Reading a minibinder's interface with shikimate kinase

The target is shikimate kinase from Vagococcus, an enzyme of the pathway that makes aromatic amino acids. The starting design is a 69-residue minibinder with three helices. Structures and effects on binding alike come from a computer model's assessment of the interface, and none is measured.

Target sequence: MKQVLLIGFMGAGKSTVGKMLAKQLQVDFVDSDEVIVEKAGMTIAEFFEKNGEAAFRQLETDTLKELASKPGIIATGGGIVTGEGNREALKQVHNVVFLKADPLVSLDRIMNDEHVIRPLVLEKSSDEIVELFTGRLKLYEECADWVVDTSVLSPQEVCDSILNQIVIKNS

Starting design: SEEEEFKREMKELKREFRRLRKEGGPPKDFRKVLRKALKILIKYKPFTEYAFTYFIILLDEFYKKFYKR

The two are predicted to dock like this:
Amino acid sequence: MKQVLLIGFMGAGKSTVGKMLAKQLQVDFVDSDEVIVEKAGMTIAEFFEKNGEAAFRQLETDTLKELASKPGIIATGGGIVTGEGNREALKQVHNVVFLKADPLVSLDRIMNDEHVIRPLVLEKSSDEIVELFTGRLKLYEECADWVVDTSVLSPQEVCDSILNQIVIKNS
Amino acid sequence: SEEEEFKREMKELKREFRRLRKEGGPPKDFRKVLRKALKILIKYKPFTEYAFTYFIILLDEFYKKFYKR
């Protein structure tokens, strides 16, 4: 079954790489958060605010299990590995790929206006920010079947790496 | 107490983001709220599980809104 599930922090290229993979493997691309929004009838933030973390994680896990039963390329939310039920579900998926990027680089790019000269790395609390994200890095690595470091690869190179690994694994 | 202060700051943050979601705004306005969320996450480390999950949800929403086309 042609299936790849992408995990990683936002900005790591999950959607871009996922769409490229789907095109080359001739399968559907699905963003699990979009399915969650459809099921919830509201934004994920609104659902979380109204129903709380436990309800959100259950909806997230149910969605993940549904998508994992079908072929396709699945991009997941940036925090999917923090849910215990999600980690259990990911163990049943054979092609879980962690798109790894430096969390401070990703945060700087997302959170700073391109005209701002003072990135988060220069702030006094940067070590605390790094610690928050590196403390969770182990969860991504434990859930993944393999890791691709996106900091030094183009989206096409990342896609090629994944395709090659699928061929090797299936051989 | 620290817990009461955390809950008050989270309530304010949620109100600000809901307003932006309804009214819309440029990326810079959403970034201001995201930076506030990050400061809350750093300030109240013993209570960070809920705040971290919410921050990641907001970050994902922001990224999809302004970077996924």

Helix 3 makes most of the contacts. It lays Y54 and I57 against the target helix carrying F48, sets F52 against target F133, and brings L59 and Y63 to target M10. Helix 2 runs past target M111, I129 and L132, while helix 1 offers positively charged side chains to target E46 and E49.

Every change is to the binder, and each trial modifies the best design so far, called the incumbent.

Trial 1. What happens with L38I+Y50F, in helices 2 and 3? Result: the variant is predicted to bind worse. L38 rests against target M111, L120 and I129, whereas isoleucine, which branches nearer the backbone, keeps only I129. F50 still meets target F48 and adds E53. The shrunken hydrophobic contact at position 38 is a plausible cause, though the changes are not tested apart.

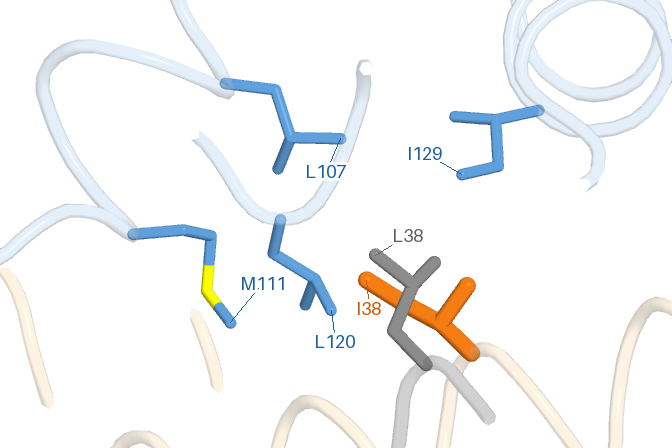
L38I near target M111, L120 and I129, with the old side chain gray, the new one orange and target residues blue. The close-ups each come from a single predicted structure, whose polar contacts are dashed; some don't hold up in repeat predictions, and the text doesn't count them.

Trial 2. How does helix 3 take I56L+F62W? Result: predicted binding is worse. I56 nestles among target F9, M10, G78 and F133, but leucine touches only F9. The larger W62 meets target I110, just as phenylalanine does. Leucine and isoleucine are the same size, so the lost contacts suggest that shape matters here.

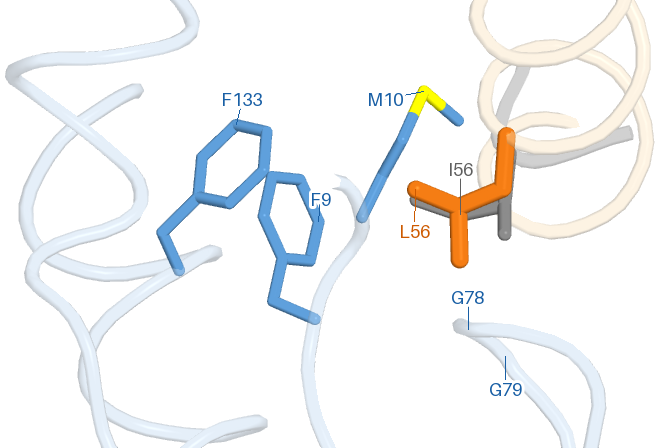
I56L beside target F9, M10, G78 and F133.

Trial 3. What about R35L+F52L, in helices 2 and 3? Result: this pair is predicted to bind worse. R35 hydrogen-bonds to target N112 and the backbone of target M111. Leucine's side chain cannot do that and meets target V116 instead. L52 keeps the contacts with target F133 and R136, so the missing hydrogen bonds are the more visible cost.

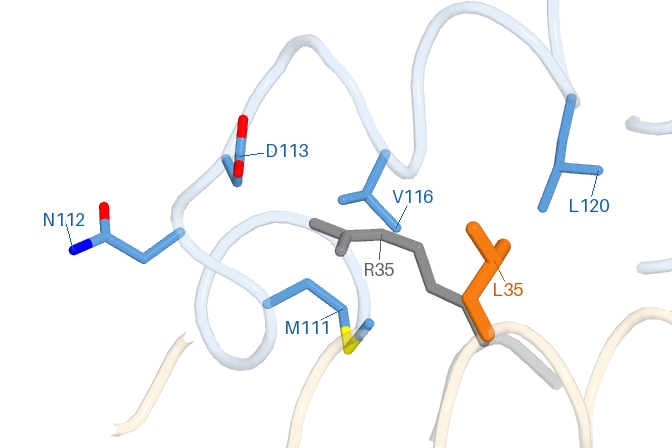
R35L with target M111, N112 and V116.

Trial 4. Where does R21A+L59N, in helices 1 and 3, leave the design? Result: it is predicted to bind far worse, and the model cannot place it reliably. In the incumbent, R21 lies against target E46, and L59 sits among target M10, L107 and M111. A polar amide probably suits that oily patch poorly, although the shortening at position 21 may also contribute.

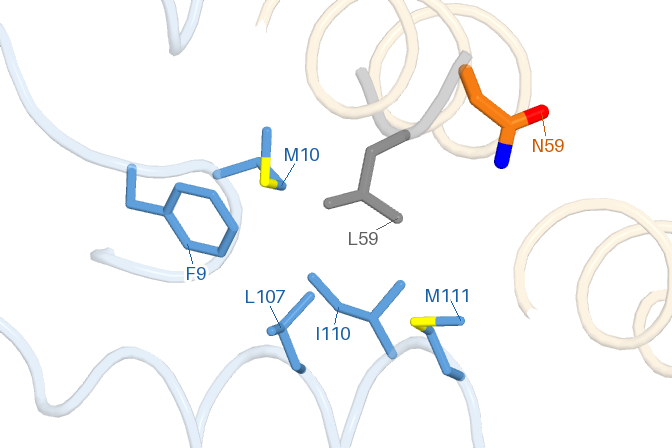
L59N laid onto the earlier design's pose, near target M10, L107 and M111.

Trial 5. How does helix 2 respond to L34Y+L41V? Result: far worse binding is predicted, with no dependable placement. Beforehand, L34 just grazes target M111 and L41 leans on target L132. Tyrosine adds bulk while valine removes some, and this trial alone cannot say which matters.

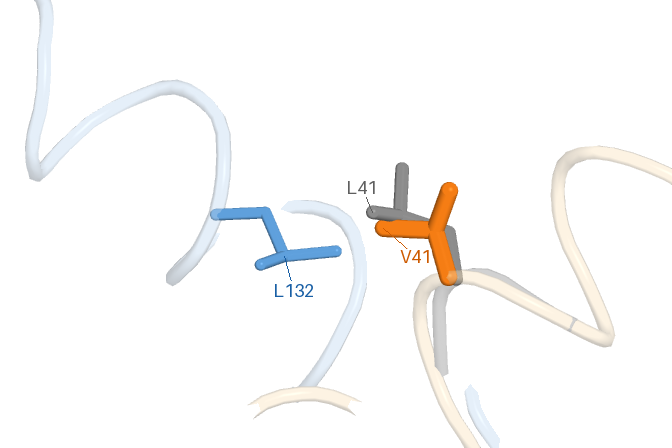
L41V laid onto the earlier design's pose, beside target L132.

Trial 6. What follows from E61F+Y63G, both in helix 3? Result: the variant is predicted to bind far worse, and its position is uncertain. E61 only brushes target T43 and A45, but Y63 covers target M10, G11 and I110. Glycine removes that ring and tends to loosen helices, either of which could hurt, as could the new bulk at position 61.

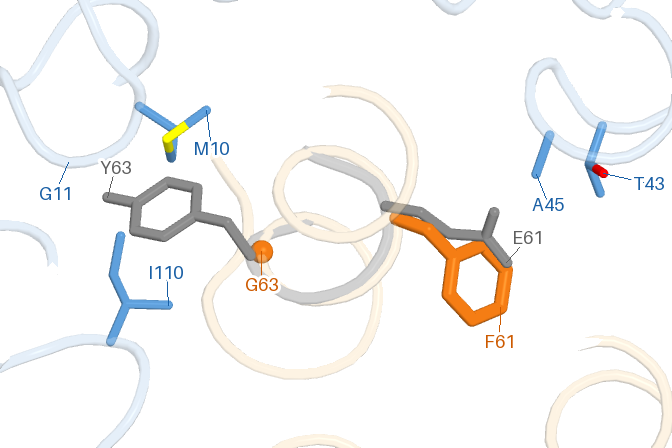
Y63G and E61F laid onto the earlier design's pose, with target M10, G11, T43, A45 and I110.

Trial 7. And R21S+E61A, in helices 1 and 3? Result: the prediction is for far worse binding. Neither short side chain keeps a consistent hold on the target, so R21's contact with target E46 disappears. The binder shifts, and R35 loses its hydrogen bond to the target M111 backbone. These long, charged residues may help set the binder's position despite their modest contacts.

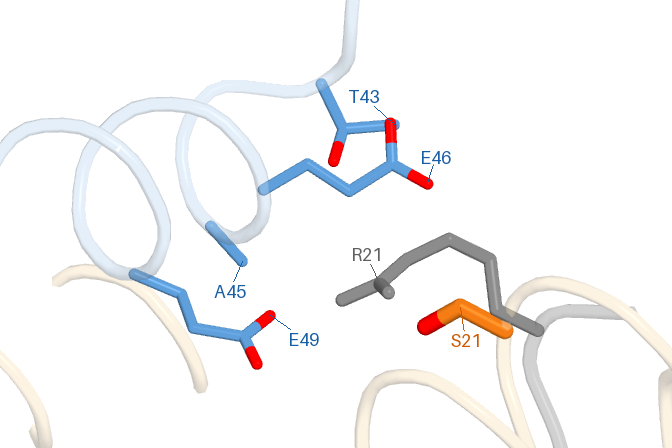
R21S near target T43, A45, E46 and E49.

Trial 8. What comes of F47Y+D60E, in the loop before helix 3 and in the helix itself? Result: the design is predicted to bind better and becomes the incumbent, carrying both changes forward. Position 47 has no lasting target contact with either ring. E60 keeps aspartate's hydrogen bond to the target G78 backbone and now also lies against target M10 and G77. Its extra reach may explain the gain, even though it remains near the like-charged target D33.

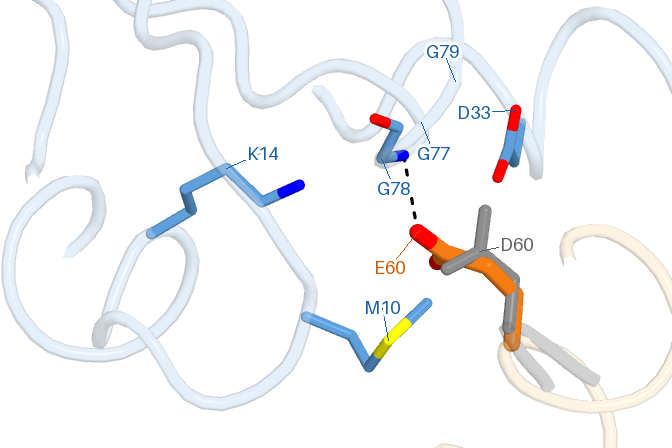
D60E among target M10, D33, G77 and G78.

Trial 9. How does R18I+T48Y, in helices 1 and 3, fare? Result: it is predicted to bind worse than the new incumbent. Isoleucine still touches target E49 but cannot form R18's salt bridge to it. Y48 rests on target L132, which threonine only skims, and K64 loses its salt bridge to target D31. The added packing apparently does not repay the lost charge pairs.

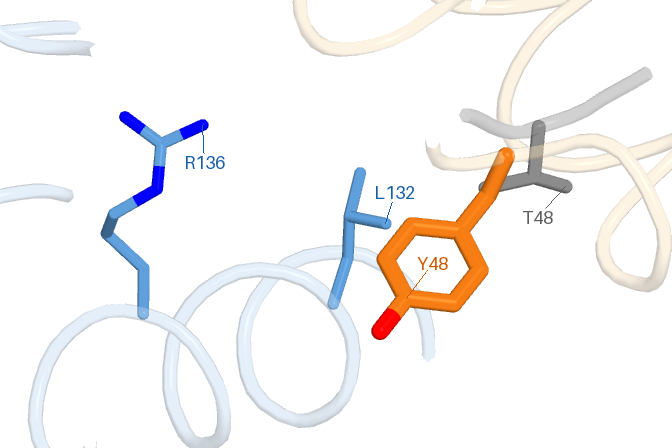
T48Y beside target L132 and R136.

Trial 10. What does E49Y+Y54F do in helix 3? Result: predicted binding is far worse, and no trustworthy arrangement emerges. Binder E49 sits near the like-charged target E53 but forms a salt bridge with target R136. Y54 lies on target F48 and hydrogen-bonds to target E49. The changes remove both a charge and the hydroxyl at position 54, so either polar link could be responsible.

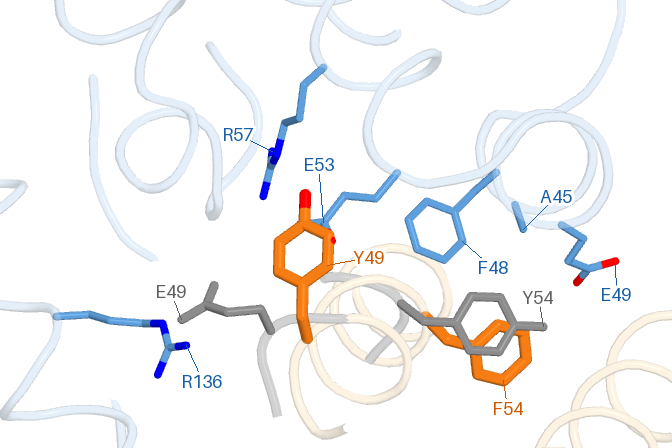
E49Y and Y54F laid onto the earlier design's pose, with target F48, E49, E53 and R136.

Trial 11. What of L59Q+E60T, neighbors in helix 3? Result: the model predicts far worse binding and finds no convincing fit. Glutamine, like asparagine in trial 4, puts a polar group where leucine meets target M10, L107 and M111. Threonine may also be too short to keep E60's hydrogen bond to the target G78 backbone.

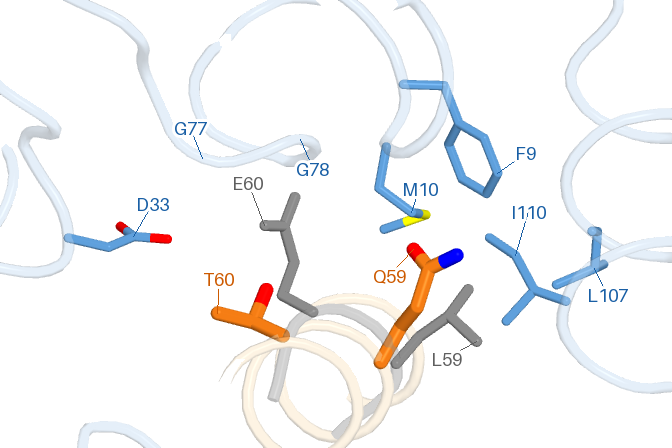
E60T and L59Q laid onto the earlier design's pose, near target M10, G78 and L107.

Trial 12. How does L41V+I57F, in helices 2 and 3, compare? Result: this variant is predicted to bind better, and both changes pass into the new incumbent. V41 makes only glancing contact with target L132, which T48 now leans on. F57 meets the same target residues as isoleucine, I44, A45, F48 and F56, and its ring may fill that partly aromatic pocket more fully. R21 also gains a salt bridge to target E46. Neither change is isolated, but valine's presence here points toward L34Y as the trouble in trial 5.

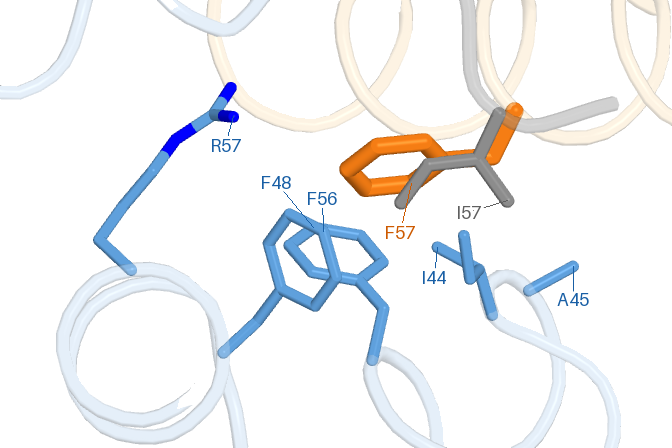
I57F against target I44, A45, F48 and F56.

Trial 13. What happens with L34I+F52I, in helices 2 and 3? Result: binding is predicted to be far worse. I34 touches target M111, as leucine does in the incumbent. F52 spans target L132 and F133, but isoleucine keeps only L132, and R35 loses its hydrogen bond to the target M111 backbone. Together with trial 3, this suggests that position 52 favors a ring over smaller aliphatic side chains.

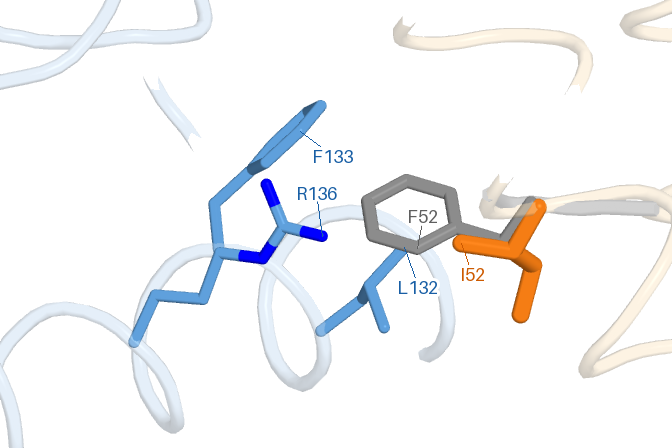
F52I near target L132, F133 and R136.

Trial 14. What about M10F+T53S, in helices 1 and 3? Result: the pair is predicted to bind far worse. Binder position 10 has no regular target contact before or after, and S53 touches target F48 just as threonine does. Elsewhere, some contacts form while others break, including K45's salt bridge to target E128. The contacts do not clearly explain so large a drop.

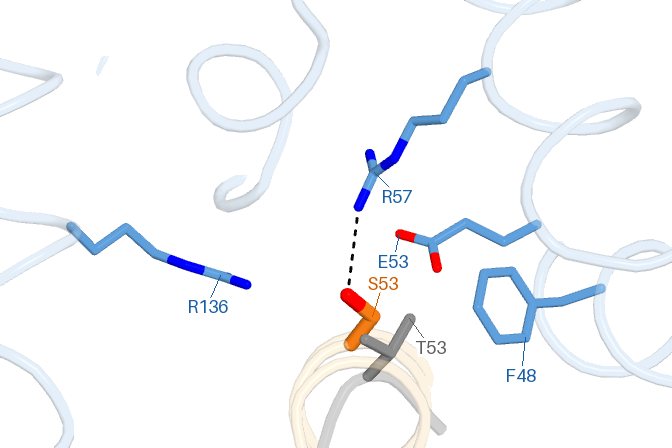
T53S with target F48, E53 and R57.

Trial 15. How does K14M+Y54F, in helices 1 and 3, turn out? Result: far worse binding is predicted. M14 extends lysine's contact with target E49 to A45 and E46, but carries no positive charge for this acidic patch. F54 stays on target A45 and F48 while losing tyrosine's hydrogen bond to target E49. Trial 10 shares Y54F and the large predicted loss, which implicates the hydroxyl without isolating it.

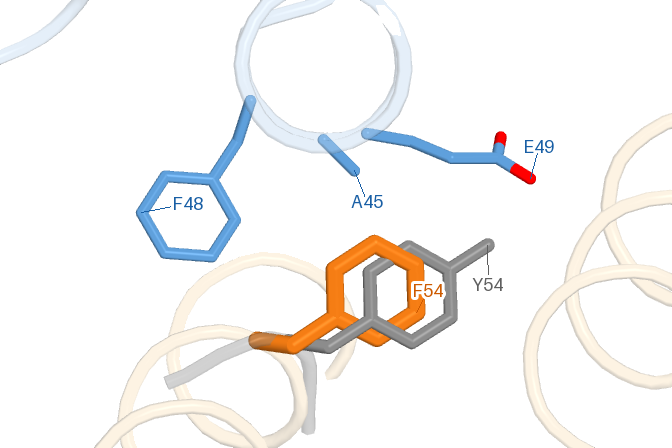
Y54F beside target A45, F48 and E49.

Trial 16. What does helix 2 make of R35K+L38N? Result: the design is predicted to bind far worse. Lysine keeps the charge and the contact with target M111, but not arginine's hydrogen bond to that residue's backbone. Polar N38 retains target I129 and lets go of L120. The same two interactions vanish in trials 3 and 1, suggesting that arginine's hydrogen bonding and leucine's reach both count.

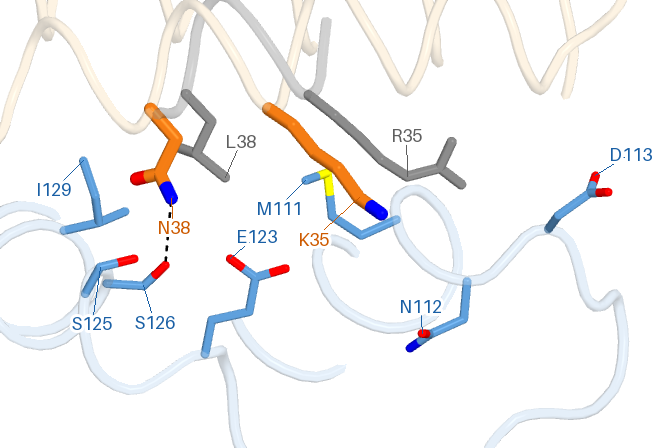
L38N and R35K with target M111, N112 and I129.

Trial 17. What follows from L59F+E60R in helix 3? Result: predicted binding is far worse, with no settled position on the target. Phenylalanine is hydrophobic but may be too bulky for leucine's place among target M10, L107 and M111. Arginine might seem a good partner for target D33, yet it replaces the carboxylate that accepts a hydrogen bond from the target G78 backbone. The two effects cannot be separated.

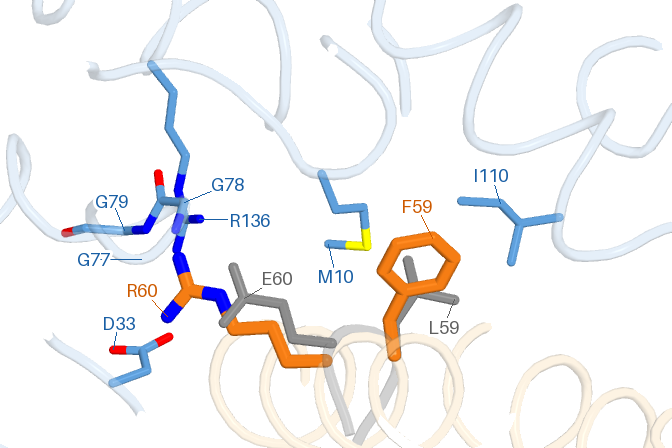
L59F and E60R laid onto the earlier design's pose, near target M10, D33 and G78.

Trial 18. And F57E+R69L, in helix 3 and at the chain's end? Result: this variant is predicted to bind far worse. E57 remains against target I44, A45 and F56 but loses F48, while L69 gives up arginine's faint contact with target T16. Placing a charge in a hydrophobic pocket is the likelier cost.

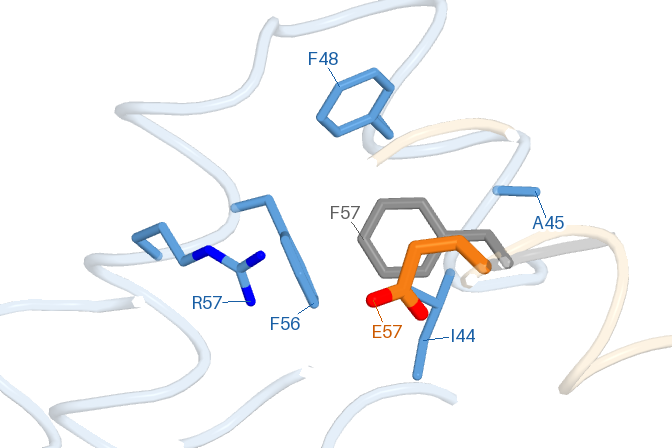
F57E among target I44, A45, F48 and F56.

The best design overall comes from trial 12 and carries L41V+F47Y+I57F+D60E. It is predicted to bind better than the starting design, and its interface is modelled with confidence.

Final design: SEEEEFKREMKELKREFRRLRKEGGPPKDFRKVLRKALKIVIKYKPYTEYAFTYFIFLLEEFYKKFYKR

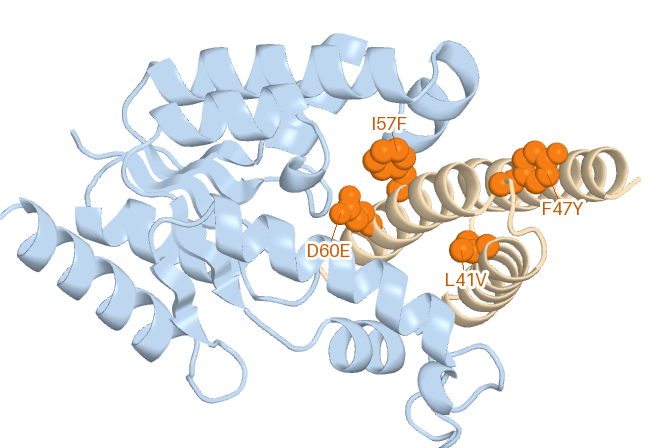
The whole final complex, with the target pale blue, the binder pale orange and the side chains that differ from the start as orange spheres.

What does this target want from a binder? Because the changes come in pairs, each preference is an inference. The predictions favor a well-fitted hydrophobic face on helix 3: F57 in the pocket of target I44, F48 and F56, F52 and I56 at target F133, L59 among target M10, L107 and M111, and Y63 over target M10 and G11. On helix 2, they favor L38 reaching target L120 and I129.

Around that face, they favor specific polar links: E60 to the target G78 backbone, R35 to the target M111 backbone, Y54 and R18 to target E49, and R21 to target E46. They weigh against polar or charged side chains at binder positions 38, 57 and 59, extra bulk at 34 and 59, and loss of the rings at 52 and 63. Even mild-looking swaps call for caution when they surrender a hydrogen bond or alter the shape of a packed side chain.